Client: The target is a DUF5615 domain-containing protein from Archaea: MILDIILDVNIPKKVKKMNNGTRVLHIGDVDTTMSDDDILHITSKFNSLIVTHDRKLALRASKKYRALYLKRNLSAQQIATCLDRNKKILKHASLFCSAEDCSNCS

The starting minibinder is: NEEDEEIIKLLKEVAKEAEKNPRHAFPLIKVLIPIAKSPKILKMIFKVAPILIKIFGHDKKDAKELEKIIEKKEKQ

Computed backbone of the complex, before any changes:
């Protein structure tokens, strides 16, 4: 497991630093113009969790891989807390969070 | 260690893919270089970097992007 989490470009980069013990990549550190198809291709090879505010990307990813969909306007700390709280579920499934504080996920 | 073995295995797979379909392999290469941390894997990446740049040299933009990523890693 060489890459645990992929953060989509619109996720705060600070989230990357707040995940001790996990290997995290932010797409913005690689290529801000990377397409959804490229992100899915990377996910398929690394078996990583995609974290995104883009519901369409999360839906596509959830069909074969793992995604965490989050509403916009969450702080980096709130996103990091959400990841930590749900890490056992997110090892095997996708979560779509409907609340702005990440309190209601399915 | 197991993490190094997984990265080496992926690098070999990506190199084969790059020979057949460079455009499909390029996103994977752009990810593998930044996540490489061990000196052993870094030496391998720097050894193969000229070959990778040559493979992607058909697209001047892609070759420049790859050179930039490699140079950034060398300065660490």
């Amino acid at each position: 497991m060489i890459l645990d989490i992929i953060l989509d470009v619109n996720i705060p980069k600070k989230v990357k630093k707040m995940n001790n013990g996990t290997r995290v990549l932010h797409i913005g550190d690689v290529d801000t113009t990377m397409s959804d198809d490229d992100i899915l291709h990377i996910t398929s090879k690394f078996n990583s969790l995609i974290v995104t505010h883009d519901r369409k990307l999360a839906l596509r990813a959830s069909k074969k891989y793992r995604a965490l969909y989050l509403k916009r306007n969450l702080s980096a700390q709130q996103i990091a807390t959400c990841l930590d709280r749900n890490k056992k579920i997110l090892k095997h499934a996708s979560l779509f969070c409907s609340a702005e504080d990440c309190s209601n996920c399915s | 260690n197991e993490e190094d073995e997984e990265i080496i295995k992926l690098l070999k797979e990506v190199a084969k893919e790059a020979e057949k379909n460079p455009r499909h392999a390029f996103p994977l290469i752009k990810v593998l270089i930044p996540i490489a941390k061990s000196p052993k894997i870094l030496k391998m990446i720097f050894k193969v970097a000229p070959i990778l740049i040559k493979i992607f040299g058909h697209d001047k933009k892609d070759a420049k992007e790859l050179e930039k990523i490699i140079e950034k890693k060398e300065k660490q």

Consultant: All structures and outcomes here are computed predictions, untested by experiment.

Client: What happens in the first trial, with the binder mutations Glu3 to Asp, Pro27 to Gln and Ile69 to Met?

Consultant: Predicted binding is stronger, and this becomes the parent, the design that further mutations build on. Pro27 rests against target Asp38 and Ile42; Gln27 leaves Ile42 but hydrogen-bonds to Asp38, which proline cannot do. Asp3 keeps the salt bridge to target Arg23 and adds contact with target Ile2, while Met69 grazes target Asp29. The new hydrogen bond may help, but no mutation is isolated.

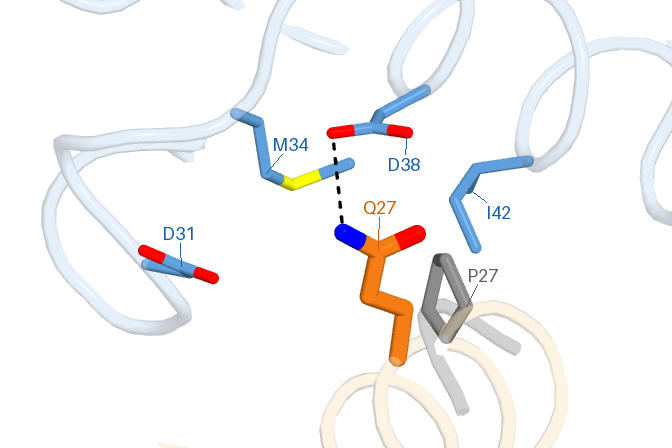
Pro27 to Gln, old side chain gray and new orange, with target Asp31, Met34, Asp38 and Ile42 in blue. Only one of the repeated predictions is pictured each time, with dashes for its possible hydrogen bonds; the discussion ignores those that don't recur across predictions.

Client: What about Glu6 to Ile with Arg23 to Ser?

Consultant: Predicted binding is much weaker, with no reliable bound structure. In the parent, Glu6 lies against target Ile2, and binder Arg23 forms a salt bridge with target Asp38. Serine removes that charge pairing, but either mutation could be responsible.

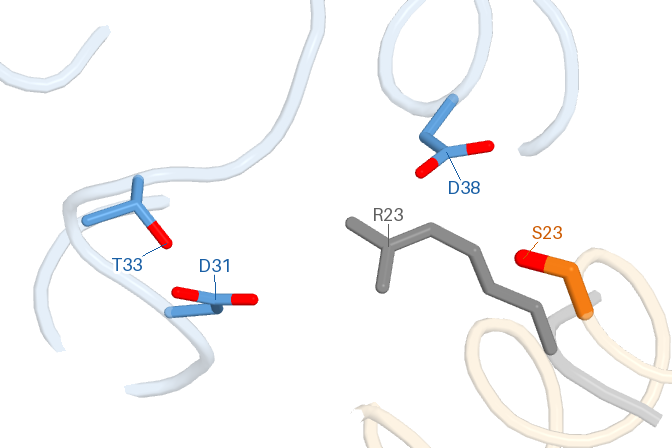
Arg23 to Ser, near target Asp31, Thr33 and Asp38.

Client: Asp3 to Ser, Arg23 to His and Lys30 to Asn?

Consultant: This is expected to be a far weaker binder, and its placement is uncertain. The original residues pair with target Arg23, Asp38 and Asp31, respectively, so losing complementary charges is a plausible cause.

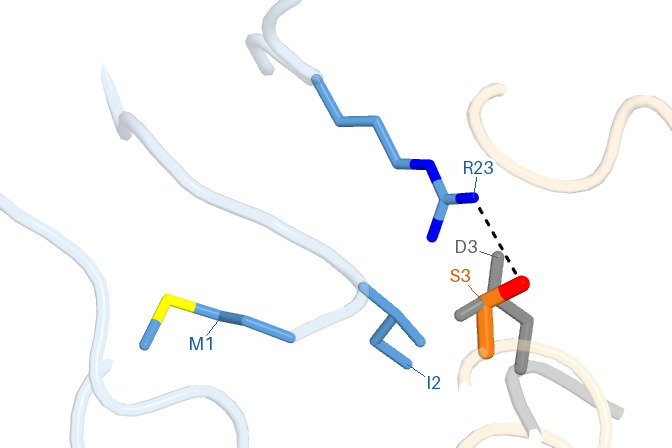
Asp3 to Ser, near target Met1, Ile2 and Arg23.

Client: Leu10 to Glu, Val31 to Thr and Ile35 to Val?

Consultant: Predicted binding is far weaker, without a dependable complex. All three parent residues touch target Phe46, and Val31 also meets target Leu25, Val30 and Ile42. Charge and a hydroxyl group probably suit this oily patch poorly.

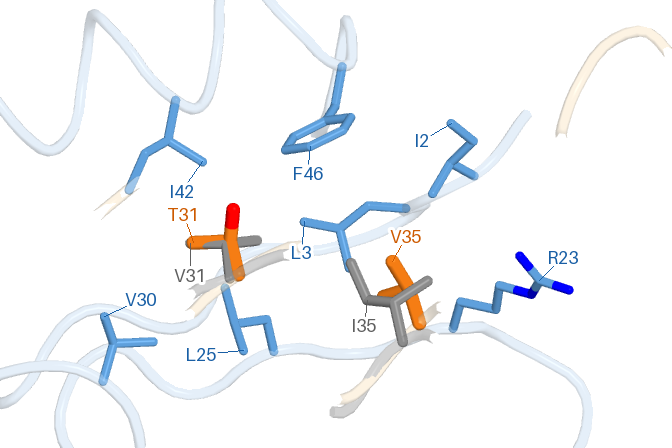
Val31 to Thr and Ile35 to Val, with target Ile2, Leu25, Val30, Ile42 and Phe46.

Client: How do Glu6 to Gln and Lys61 to Met fare?

Consultant: Predicted binding is about the same, so the parent stays. Gln6 still rests on target Ile2, and Met61 loses a marginal contact with target Thr33. Neither original charge seems essential.

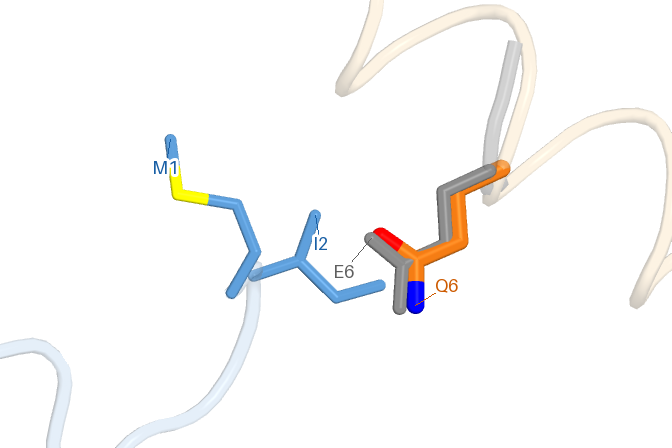
Glu6 to Gln, beside target Met1 and Ile2.

Client: Glu6 to Ile, Lys16 to Gly and Arg23 to Ser?

Consultant: A much weaker binder is expected, with no trustworthy placement. Lys16 has no steady target contact, and glycine may loosen its helix, but the other two mutations already fare as poorly without it.

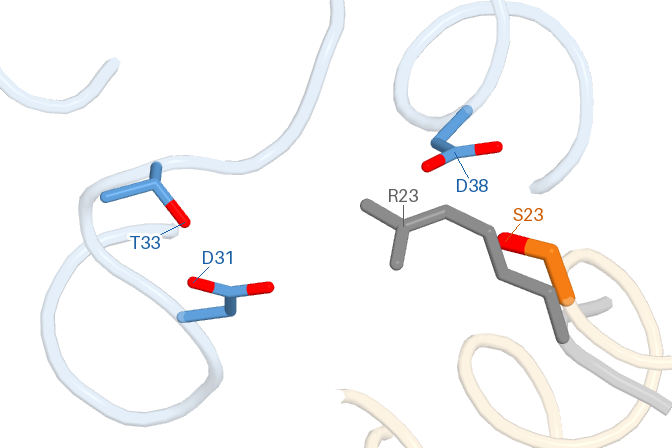
Arg23 to Ser, with target Asp31, Thr33 and Asp38.

Client: Leu10 to Trp with Leu32 to Ile?

Consultant: Predicted binding is much weaker, and the complex is unresolved. Both leucines lean on target Phe46. A bulky ring or branching nearer the backbone may spoil that fit, even though both replacements are hydrophobic.

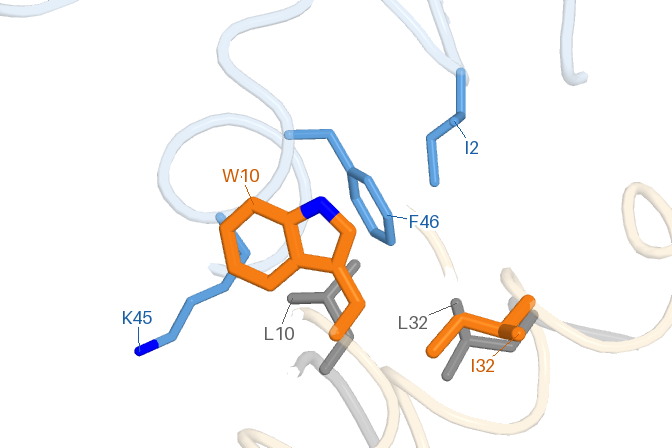
Leu10 to Trp and Leu32 to Ile, near target Ile2, Lys45 and Phe46.

Client: Glu6 to Arg, Glu17 to Trp and Ile35 to Val?

Consultant: This is expected to be a far weaker binder, with no settled position. Tryptophan cannot keep Glu17's salt bridge to target Lys45, while the other mutations alter residues touching target Ile2. Their effects cannot be separated.

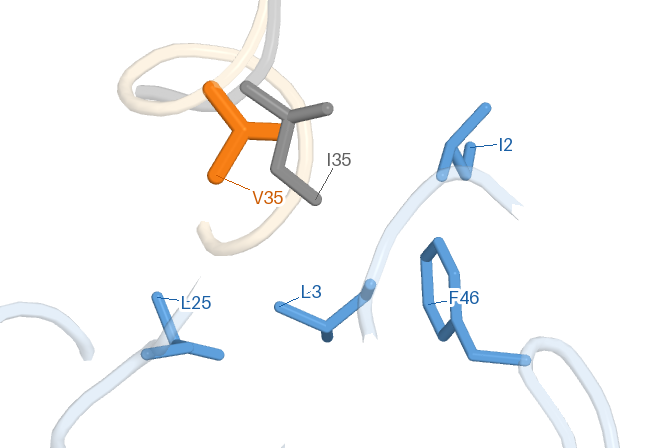
Ile35 to Val, overlaid on the parent's pose, with target Ile2, Leu3, Leu25 and Phe46.

Client: And Glu6 to Ile with Arg23 to Gln?

Consultant: Predicted binding is again much weaker, with no reliable structure. Glutamine lacks the charge that pairs with target Asp38, but the recurring Ile6 is also suspect: isoleucine may fit poorly beside target Ile2.

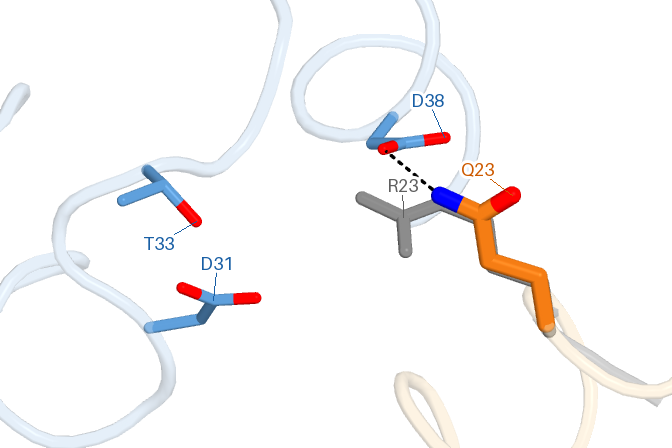
Arg23 to Gln, near target Asp31, Thr33 and Asp38.

Client: Asp3 to Arg, Glu6 to Asp and Arg23 to Leu?

Consultant: Expect a far weaker binder, whose placement is unclear. Arg3 could repel target Arg23, Asp6 has less reach toward target Ile2, and Leu23 offers target Asp38 no polar partner.

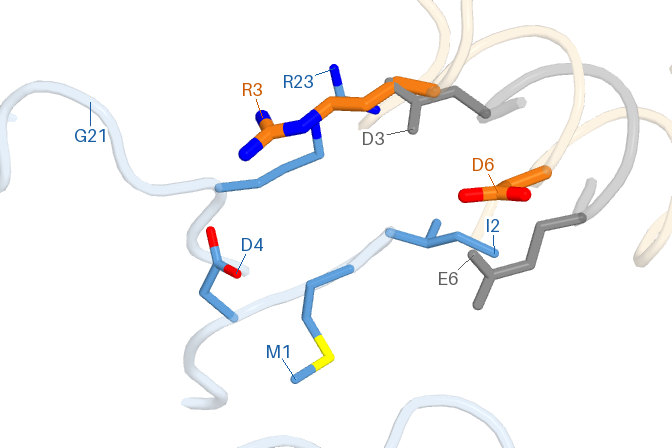
Asp3 to Arg and Glu6 to Asp, with target Ile2, Asp4 and Arg23.

Client: Glu6 to Leu, Leu10 to Ile and Glu17 to Gln?

Consultant: Predicted binding is much weaker, and no convincing complex emerges. The mutations reshape side chains against target Ile2 and Phe46 and neutralize a partner of target Lys45. Position 10 may need leucine's particular shape, though this trial cannot establish that.

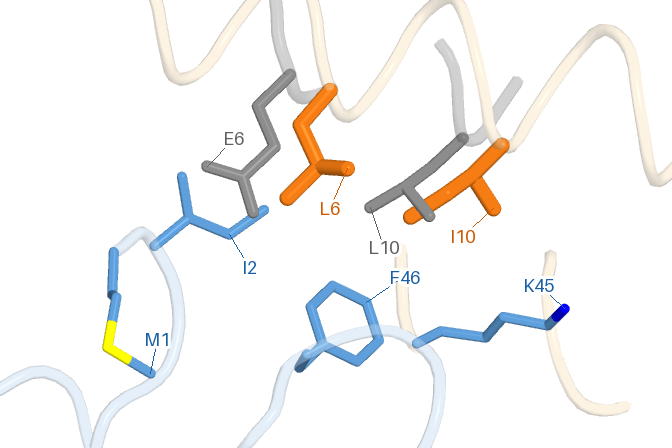
Leu10 to Ile and Glu6 to Leu, near target Ile2, Lys45 and Phe46.

Client: What of Arg23 to Gln, His24 to Met and Lys61 to Tyr?

Consultant: Predicted binding is weaker. Gln23 replaces the salt bridge to target Asp38 with a hydrogen bond. Met24 keeps histidine's contact with target His41 and also meets Asp38, perhaps unfavorably covering its charge. Tyr61 makes no steady contact, and binder Leu28 leaves target Phe46. Since Gln23 allows a defined complex here, suspicion of Ile6 grows.

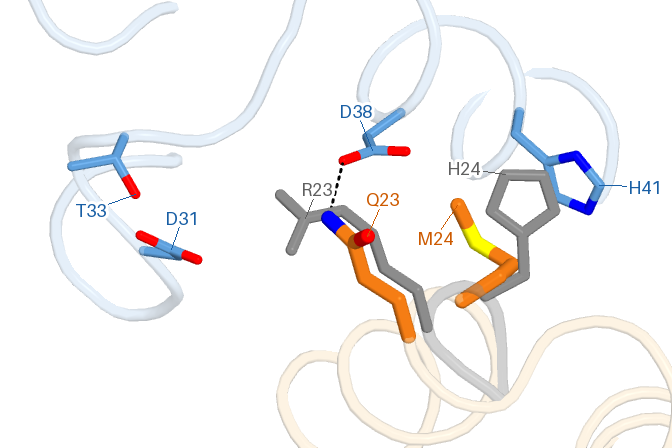
His24 to Met and Arg23 to Gln, with target Asp38 and His41.

Client: Glu13 to Arg, Leu32 to Lys and Lys61 to Ser?

Consultant: This is expected to be a much weaker binder, without a reliable pose. Arg13 would face target Lys45 with a like charge where glutamate forms a salt bridge, and Lys32 would put charge where leucine touches target Phe46. Either could be costly.

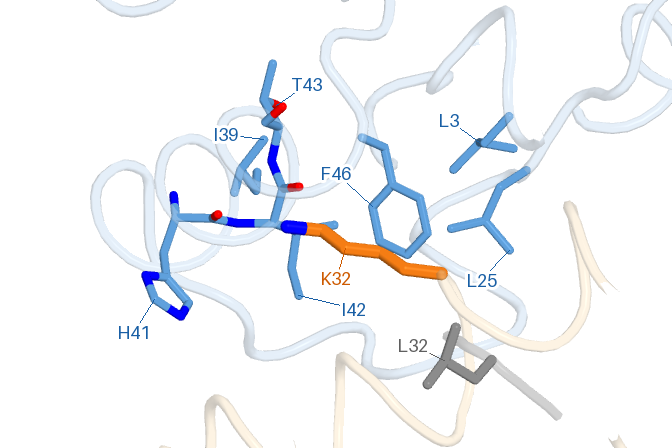
Leu32 to Lys, overlaid on the parent's pose, with target Leu25, Ile42 and Phe46.

Client: Glu6 to Met, Ile35 to Val and Lys61 to Arg?

Consultant: Predicted binding is essentially unchanged, and the parent stays. Met6 reaches target Phe46 as well as Ile2, while Arg61 forms a salt bridge with target Asp31 and a hydrogen bond with target Thr33. The shorter Val35 loses Phe46 and only grazes target Ile2 and Leu3. Gains and losses may cancel.

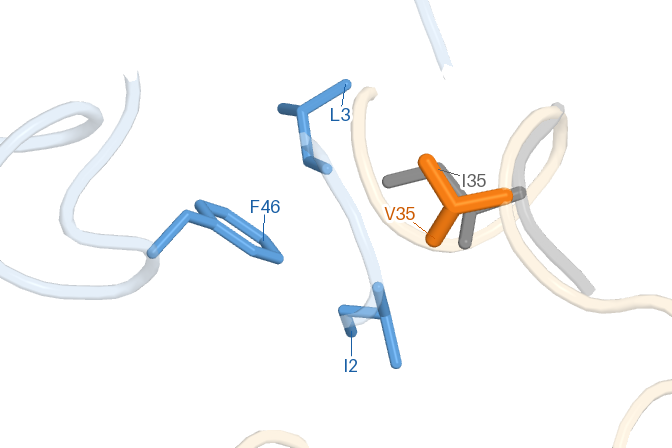
Ile35 to Val, beside target Ile2, Leu3 and Phe46.

Client: Glu17 to Met, Pro34 to Val and Met69 to Leu?

Consultant: Predicted binding is much stronger, making this the new parent. Met17 lies against target His41, giving up glutamate's hydrogen bond to it and salt bridge to target Lys45. Where Pro34 only brushes target Leu25, Val34 sits against both Leu25 and target Asp29; Leu69 remains peripheral. Binder Gln27 switches its hydrogen bond to target Asp31. Better nonpolar packing and removing a helical proline could both help, but the credit cannot be divided.

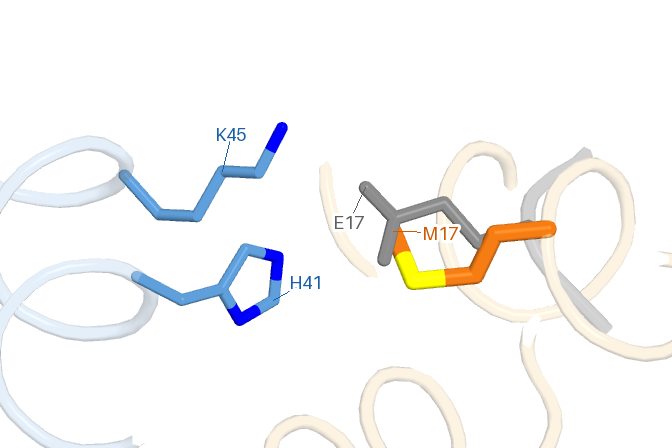
Glu17 to Met, near target His41 and Lys45.

Client: Arg23 to Ser with Lys43 to Glu?

Consultant: This is expected to be a stronger binder, and both mutations carry forward. Ser23 trades the salt bridge to target Asp38 for a hydrogen bond. Binder His24 now also hydrogen-bonds to Asp38 and touches target Asp37, perhaps because serine leaves room. Glu43 has no steady contact to explain any contribution. Serine's earlier poor showings may therefore reflect the accompanying Ile6 or the different parent.

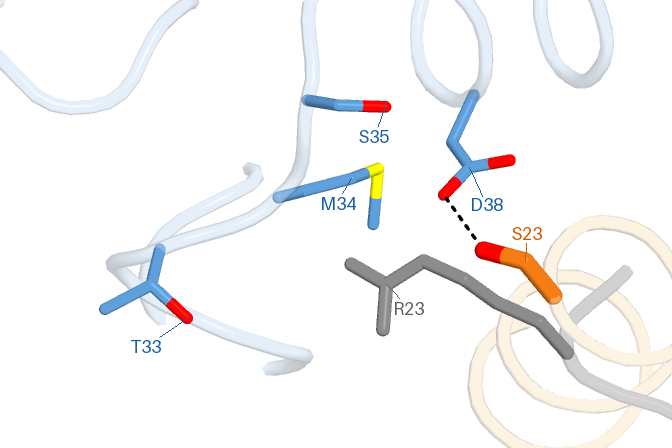
Arg23 to Ser, with target Thr33, Met34, Ser35 and Asp38.

Client: Leu10 to Lys with Lys47 to Glu?

Consultant: Predicted binding is far weaker. Lys10 still touches target Lys45 and Phe46, even adding a hydrogen bond to the Lys45 backbone, but binder Ile7 loses target Ile2. Position 47 has no steady contact before or after. Positive charge in this hydrophobic spot beside another lysine is a likely cause, though not isolated.

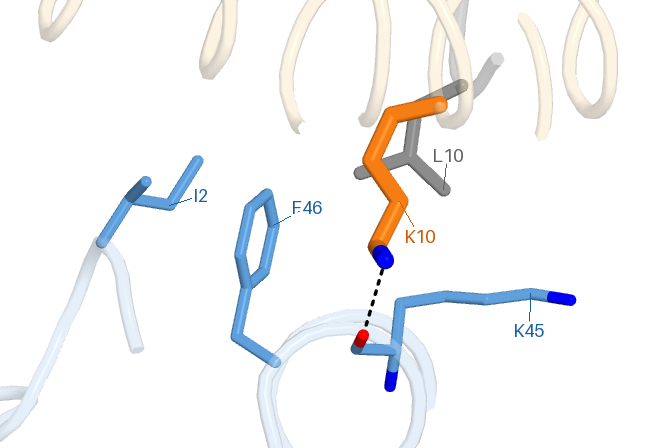
Leu10 to Lys, near target Ile2, Lys45 and Phe46.

Client: Which design is best overall?

Consultant: The last parent, whose predicted binding is far stronger than the starting design's. It carries Glu3 to Asp, Glu17 to Met, Arg23 to Ser, Pro27 to Gln, Pro34 to Val, Lys43 to Glu and Ile69 to Leu: NEDDEEIIKLLKEVAKMAEKNPSHAFQLIKVLIVIAKSPKILEMIFKVAPILIKIFGHDKKDAKELEKLIEKKEKQ

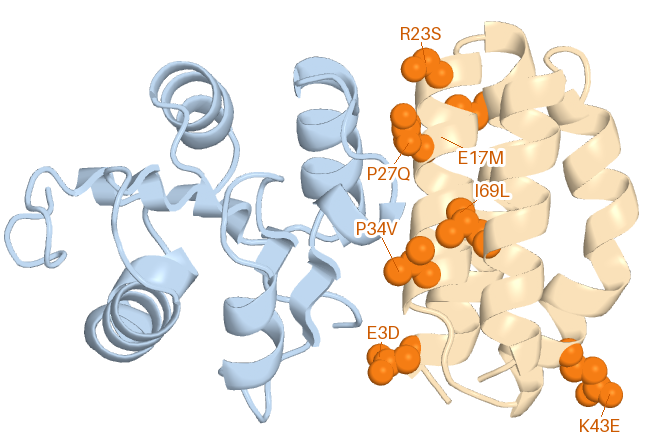
The final complex, target pale blue and binder pale orange, with side chains that differ from the start as orange spheres.

Client: What does this target want from a binder?

Consultant: The predictions favor a close-fitting aliphatic cluster, binder Leu10, Leu28, Val31, Leu32 and Ile35, around target Phe46, along with Met17 against target His41 and valine at binder position 34. Around it they favor complementary charges: binder Asp3, Glu13 and Lys30 facing target Arg23, Lys45 and Asp31, respectively. The target's acidic Asp38 and Asp31 suit hydrogen-bond donors, here binder Ser23, His24 and Gln27.

Designs fare poorly with charged or reshaped side chains at binder positions 10 and 32, reversed charges at 3 and 13, or isoleucine at 6, where glutamine and methionine seem tolerated. Because every trial combines mutations, these individual preferences remain inferences.